Reading the interface between a minibinder and a sensor histidine kinase

The starting design is a 79-residue helical minibinder, modelled with its second and third helices against a sensor histidine kinase from Euryarchaeota, or possibly one domain of it.

Target sequence: MATIDFADYTRNLLDFLSKSYFMESKSIKLNSKIGNVYLGMDTAMPLGMIINELVSNSLKHGFQNAVEGNVNVTLELNGNEFTLEVSDDGIGFPENVDFRKTTSLGLQLVTTLVDQINGTIELERTRGTSFKIHFKELKCKVKV

Starting binder sequence: DEEEEERARRRERRAVREEVREFREVFGDEEAERAERMMERLVRVLPRNPKERAERYEEVKELAVLILRGEIERARRRQ

Here is the predicted structure of the unmutated complex.
Amino acid sequence: MATIDFADYTRNLLDFLSKSYFMESKSIKLNSKIGNVYLGMDTAMPLGMIINELVSNSLKHGFQNAVEGNVNVTLELNGNEFTLEVSDDGIGFPENVDFRKTTSLGLQLVTTLVDQINGTIELERTRGTSFKIHFKELKCKVKV
Amino acid sequence: DEEEEERARRRERRAVREEVREFREVFGDEEAERAERMMERLVRVLPRNPKERAERYEEVKELAVLILRGEIERARRRQ
């Protein structure tokens, strides 16, 4: 069964997004901190779309009046649960908007994809915007 | 219109199959079929509005290409 080097994949994805959202007058850095993690394609592809939507959202909305900033993607494993965090140090997610009930198609896709991998998602607004997604790698049946 | 939706789904399935063609040549049919099924699942959650769906579908293709080409390149370097 093929597994994906997720650190390498995320780096390539962030490079792609950096080129897609290049802004000559801005220095927004896309950073990743992902250890030696290998994920199955059934988990890696939904995570890739989640990262794509959340990073794109930060780039589109987080730095409107800024000339520099950071978007960070981290993946940590604690016990048997992964935590994916996509965060920015921009202006923050609107205070009175519930991201689960937004009309934003990108965020609706994110919540659907999180459900697809049996995960949970939460939003923190303390220093910009941080989305944290908790999940376990999808298990196929044990081969006998 | 149910017939038009089914035609659109068939076009999407053909496009997905085309995107994984090179992956199939390197990794074989079993892994290519897994990639196709994964892409098909991602496409199912896309918006129903045709214009929005077309835009999101291109994003799915670009992400899938990034994954598949990366795996192909790694396999070829081992050669």

On the binder's second helix, M38 and L42 rest on target M45 and P46, while R34 and R41 form salt bridges with target D42. On its third helix, L63 and L66 meet target L13, I67 lies against target I4, Y9 and M45, and R74 pairs with target D8.

All structures and outcomes here are inferred from computer predictions, not measured. Each variant is made from the running best, initially the starting design, and compared with it.

Q: Does M to A at position 38 make a better or a worse predicted binder?

A: A far better one, which becomes the running best. On the binder's second helix, M38 lay against target D42, M45 and P46, whereas A38 sits on target M41 and M45. Binder F23 and F27 now reach target M1, though binder L42 leaves target M49. The small methyl group probably lets the helices settle together where methionine crowded them.

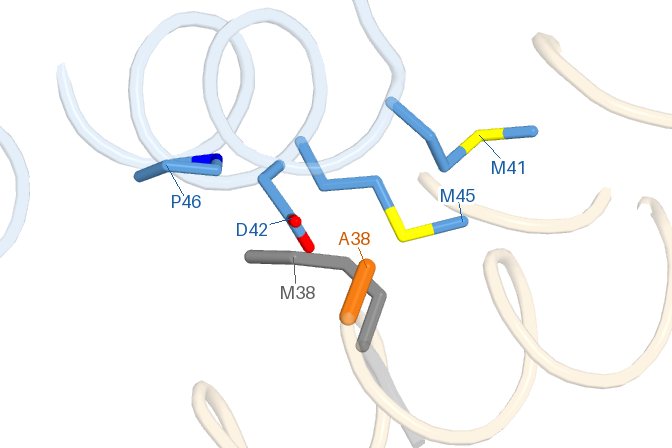
M to A at binder position 38 beside target M41, D42, M45 and P46, with the old side chain gray, the new one orange and target residues blue. In every panel, a dashed line is a polar contact in that particular model; only those that persist from model to model count as bonds in the text.

Q: Do F to A at position 27 and E to R at position 71 make the binder stickier in the model?

A: No, far less sticky, and no reliable pose emerges. Binder F27 touched target M1, and binder E71 touched target M1 and I4. Removing an aromatic ring or reversing a charge could each unsettle the contact with the target's N-terminus.

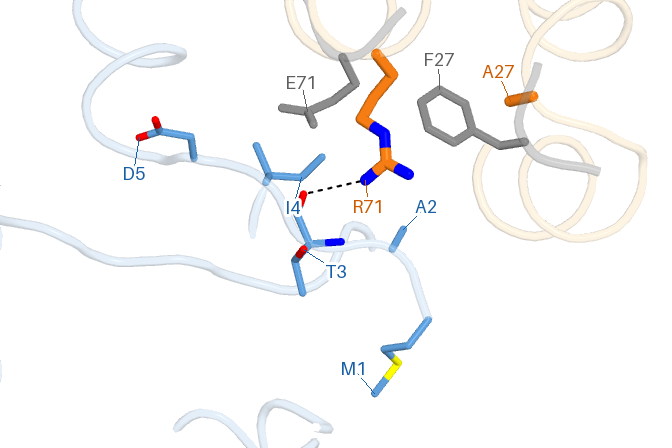
F to A at position 27 and E to R at position 71, near target M1, A2, T3, I4 and D5.

Q: True or false: L to H at position 66 with R to W at position 74 would cost predicted binding.

A: True, a great deal, and the binder's placement becomes uncertain. On its third helix, L66 lay against target Y9, L13 and F16, and R74 formed a salt bridge with target D8. Histidine brings polarity to a greasy patch and tryptophan cannot keep the charge pair, so either may be responsible.

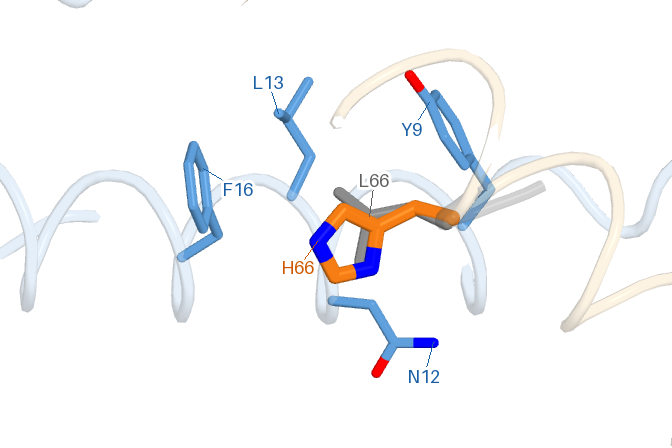
L to H at position 66, near target Y9, N12, L13 and F16.

Q: Can the variant with L to N at position 63 and I to L at position 67 out-bind the running best in the model?

A: Yes, it can, and both edits carry forward. Binder N63 gives up leucine's contact with target L13, keeps target M49 and N52, and hydrogen-bonds to target Y9. Binder L67 touches the same target residues as isoleucine did: I4, Y9, A44 and M45. An amide may suit the partly polar surroundings of position 63, or leucine's shape may fit better at 67.

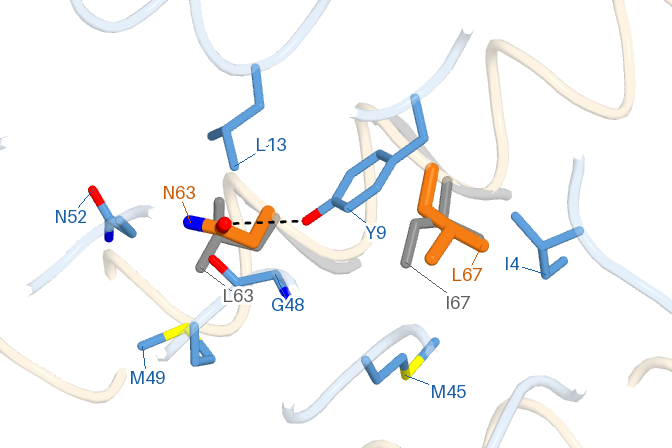
L to N at position 63 and I to L at position 67, among target I4, Y9, L13, M45, M49 and N52.

Q: Consider E to A at position 5 with N to D at position 49. Do they raise, lower or preserve predicted binding?

A: They preserve it, and the running best stays. Binder position 5 is in the first helix and 49 is in a loop. Neither makes lasting contact with the target before or after, which probably explains the tolerance.

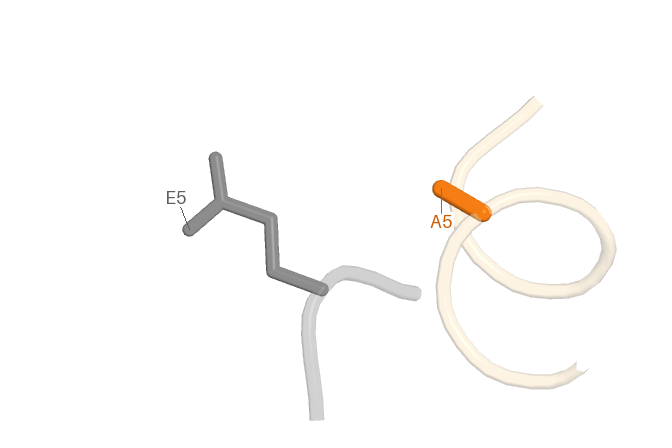
E to A at position 5, with the old binder laid onto the new pose and no target residue close enough to draw.

Q: Would F to G at position 27 with L to R at position 68 give a better or a worse binder in the model?

A: A far worse one. Binder F27 touched target M1 and binder L68 touched target M41, and neither replacement holds a steady contact. Glycine can loosen a helix, and arginine is a poor substitute for leucine against methionine, so both edits are suspects.

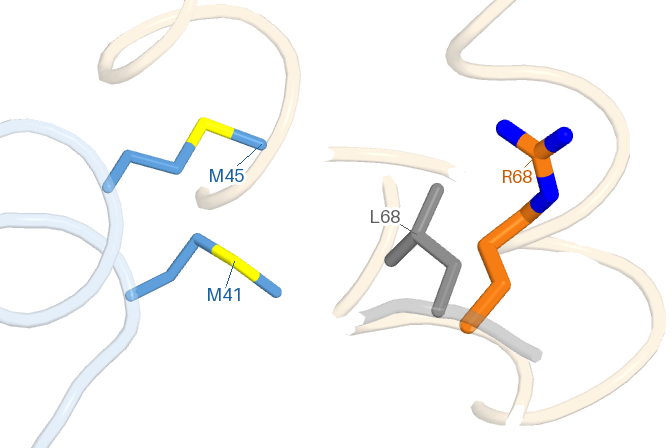
L to R at position 68, near target M41 and M45.

Q: Are L to V at position 46 and N to Y at position 63 expected to make the binder stickier?

A: No, much less sticky. In the binder's loop, V46 only grazes target L109, which leucine rested on. Binder Y63 reaches target L13, F16 and L17 and hydrogen-bonds to target N52, but leaves target M49, while binder L66 loses target F16. The ring may displace its neighbours, or valine may be too short. New contacts alone do not ensure a gain.

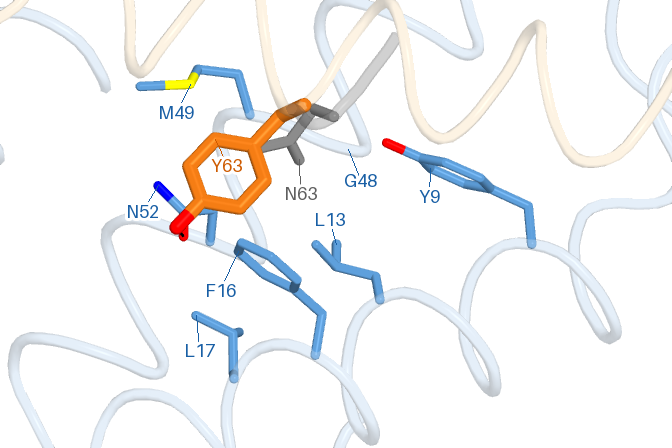
N to Y at position 63, among target Y9, L13, F16, L17, M49 and N52.

Q: True or false: V to A at position 45 with E to Q at position 62 would cost computed binding.

A: False; it is retained, and the running best is unchanged. Binder V45 rested on target T112, while alanine only brushes that helix. Binder Q62 lies against target F16 as glutamate did. Neither valine's bulk nor glutamate's charge seems essential.

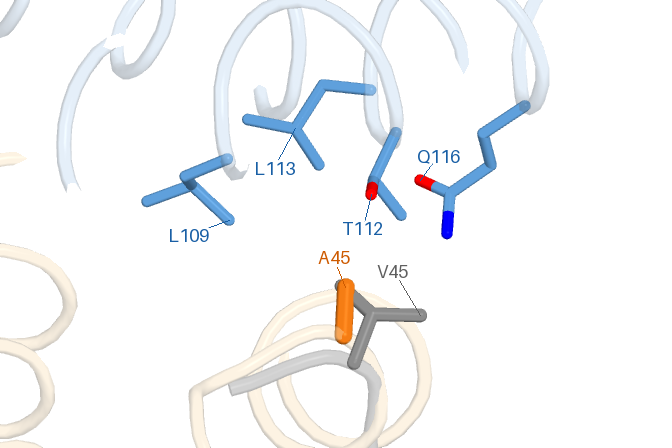
V to A at position 45, facing target L109, T112, L113 and Q116.

Q: Is the variant with F to H at position 23 and R to M at position 74 predicted to out-bind the running best?

A: No, it falls far short, with no dependable bound arrangement. In the running best, binder F23 touches target M41 and binder R74 touches target D5. The edits put a more polar ring beside methionine and remove a positive charge beside aspartate, and either could do the damage.

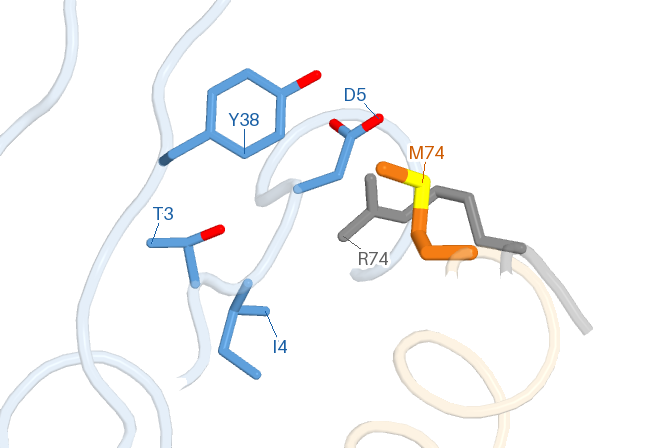
R to M at position 74, near target T3, I4, D5 and Y38.

Q: Consider L to A at position 68 with G to K at position 70. Does modelled binding rise, fall or hold?

A: It falls sharply, and the model cannot place the binder with confidence. Binder L68 touched target M41, while binder G70 had no regular partner. Alanine removes nonpolar bulk, and lysine adds a long charged chain where there may be little room.

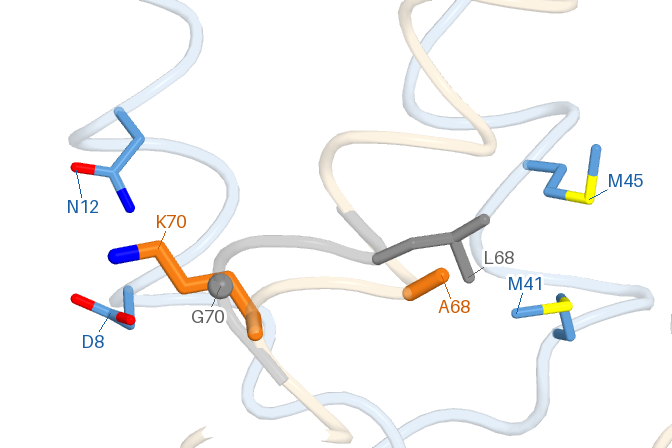
L to A at position 68 and G to K at position 70, near target D8, N12, M41 and M45.

Q: Is A to K at position 38 predicted to make a better or a worse binder?

A: A worse one. Binder K38 keeps alanine's contact with target M45 but trades target M41 for D42, and binder R41 loses its salt bridge to D42. A positive charge near aspartate sounds attractive, yet both lysine and methionine trail alanine here, suggesting that space is the constraint.

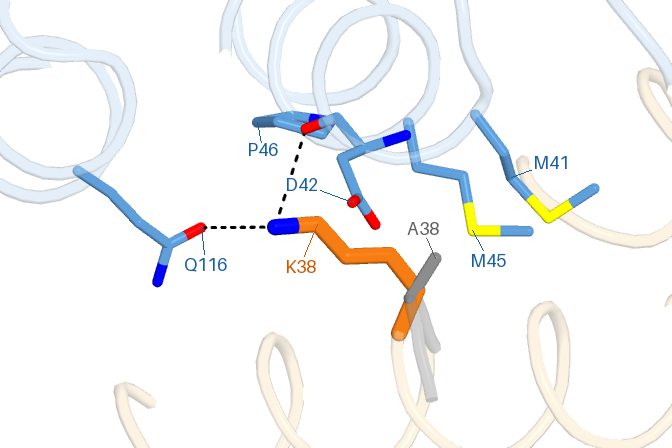
A to K at position 38, near target M41, D42, M45, P46 and Q116.

Q: Does E to Q at position 62, alone, make the modelled binder stickier?

A: No, about equally sticky, so glutamate stays. Both side chains lie against target F16, probably through the carbon stem they share. The hydrogen bond from binder N63 to target Y9 disappears without evident cost.

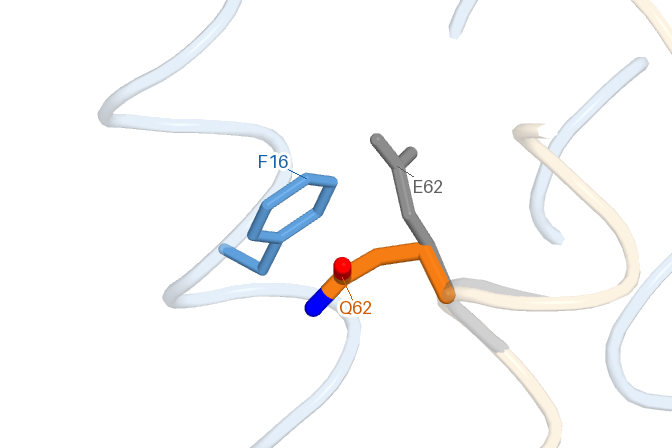
E to Q at position 62, beside target F16.

Q: True or false: E to D at position 33 with L to I at position 66 would cost predicted binding.

A: False; the variant gains binding and becomes the running best. Binder I66 keeps leucine's contacts with target L13 and F16 and adds target Y9 and N12, while binder L67 shifts from target A44 and M45 to M41. Isoleucine's branching may fit this largely nonpolar patch better. Binder position 33 has no steady target contact either way, but the edits were not tested separately.

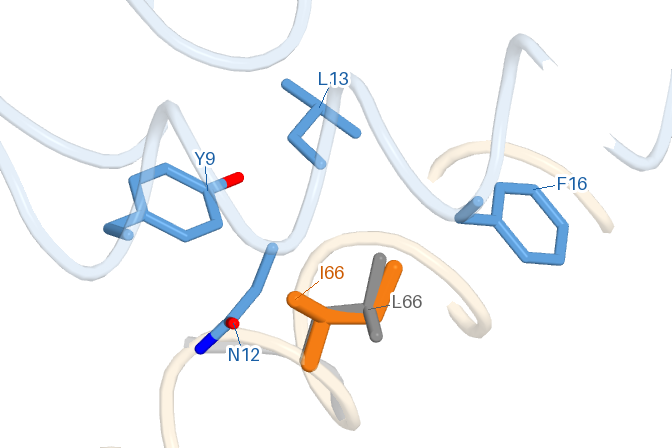
L to I at position 66, against target Y9, N12, L13 and F16.

Q: Can the variant with V to H at position 45 and L to I at position 67 out-bind the running best in the model?

A: No, it falls short. Binder H45 stays on target T112 and adds a hydrogen bond to target Q116, while I67 swaps target M41 for M45. Binder L46 and E59 lose target L109 and M49, respectively. Either edit could have shifted the fit.

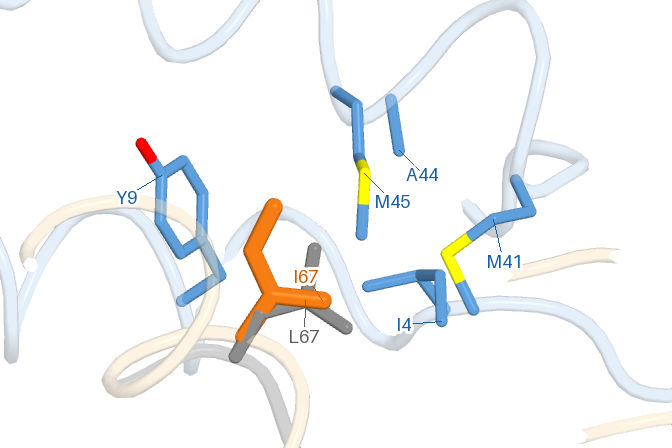
L to I at position 67, near target I4, Y9, M41, A44 and M45.

Q: Consider L to A at position 68 by itself. Does it raise, lower or preserve expected binding?

A: It lowers it. Binder L68 only skims target M41 in the running best, and alanine has no steady contact. The salt bridge between binder R74 and target D5 also goes. So light a touch hardly explains the loss; leucine may help support the binder's own helices.

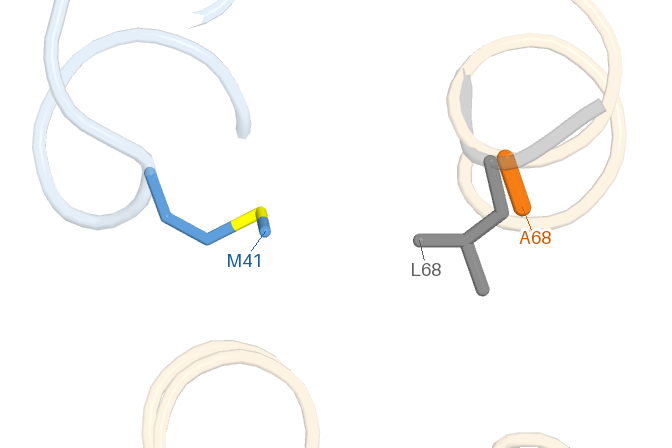
L to A at position 68, near target M41.

Q: Do V to K at position 45 and E to A at position 59 yield a better or a worse predicted binder?

A: Neither; it stays comparable, and the edits are not kept. Binder K45 touches target L113 as well as T112. Binder A59 keeps target M49 and removes a negative charge close to target E53. Any relief from repulsion may be small or offset, since binder R74 also loses its salt bridge to target D5.

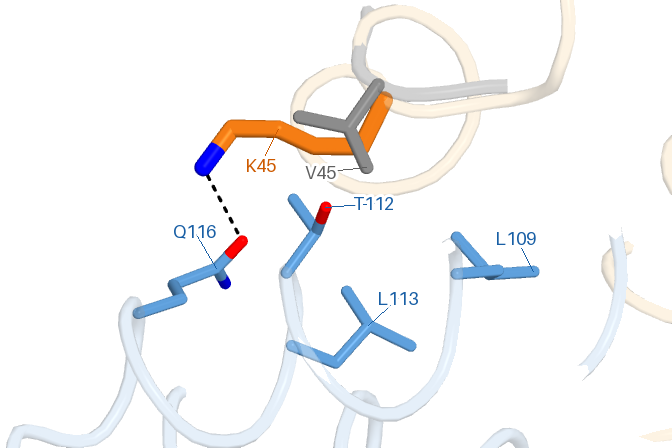
V to K at position 45, facing target L109, T112, L113 and Q116.

Q: Do R to P at position 34 and R to T at position 41 make the binder stickier in the prediction?

A: No, far less sticky. Binder P34 touches target M1 where arginine touched target M41. Binder T41 loses the salt bridge to target D42 and scarcely reaches target Q116. Proline may distort the second helix, and the missing charge pair may also matter.

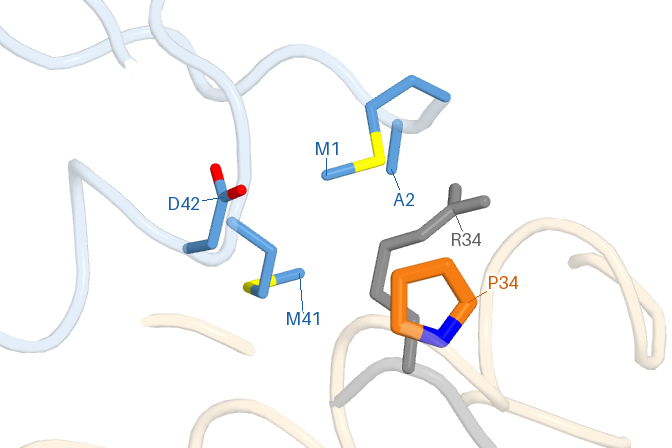
R to P at position 34, near target M1, A2, M41 and D42.

Q: True or false: V to A at position 45, alone, would cost modelled binding.

A: False; it is retained, and valine stays. Binder A45 exchanges valine's contact with target T112 for glancing touches on target L109, T112, L113 and Q116. With lysine also tolerated in a paired edit, this position seems to contribute little.

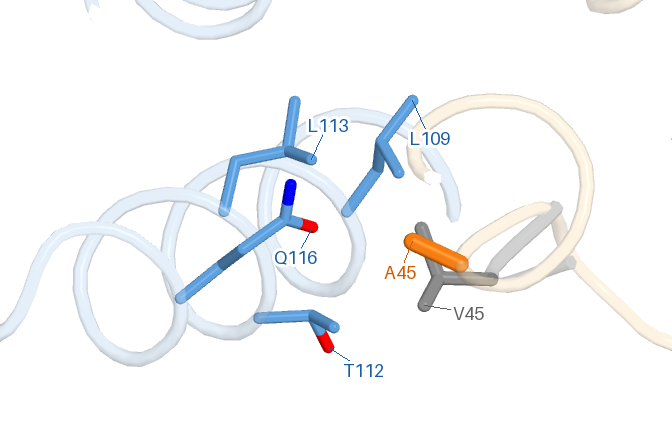
V to A at position 45, beside target L109, T112, L113 and Q116.

The overall best carries M to A at position 38, L to N at 63, I to L at 67, E to D at 33 and L to I at 66. It has a confidently modelled interface and is predicted to bind far better than the start.

Final binder sequence: DEEEEERARRRERRAVREEVREFREVFGDEEADRAERAMERLVRVLPRNPKERAERYEEVKENAVILLRGEIERARRRQ

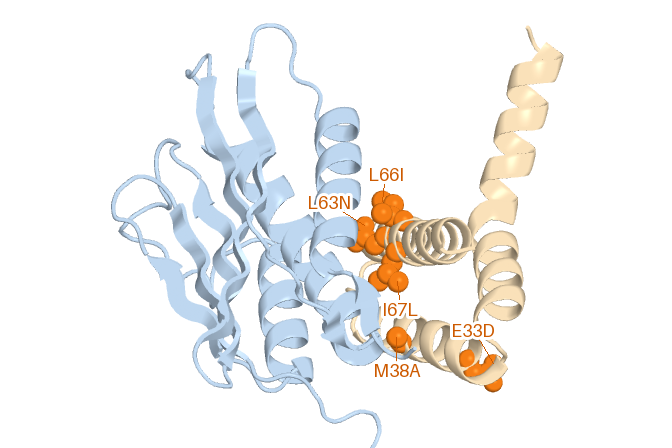
The whole final complex, with the target pale blue, the binder pale orange and side chains that differ from the start as orange spheres.

The predictions favor close nonpolar packing on target M41, M45 and M49 and on the patch around target Y9, L13 and F16. The clearest preferences are a small side chain at binder position 38, facing target M45, and leucine over alanine at 68. Binder N63 against target M49, I66 on the Y9 patch and L67 against target I4, Y9 and M41 are also favored, although each arrived in a pair. The N63 hydrogen bond to target Y9 appears dispensable.

Around this core, the predictions favor keeping binder F23 and F27, along with R41 and R74 opposite target D42 and D5, again on evidence from paired edits. Binder positions 45 and 62 allow some variation. Long side chains at 38 are best avoided, and the paired losses urge caution with proline at 34, tyrosine at 63, histidine at 66, arginine at 68 or 71 and lysine at 70.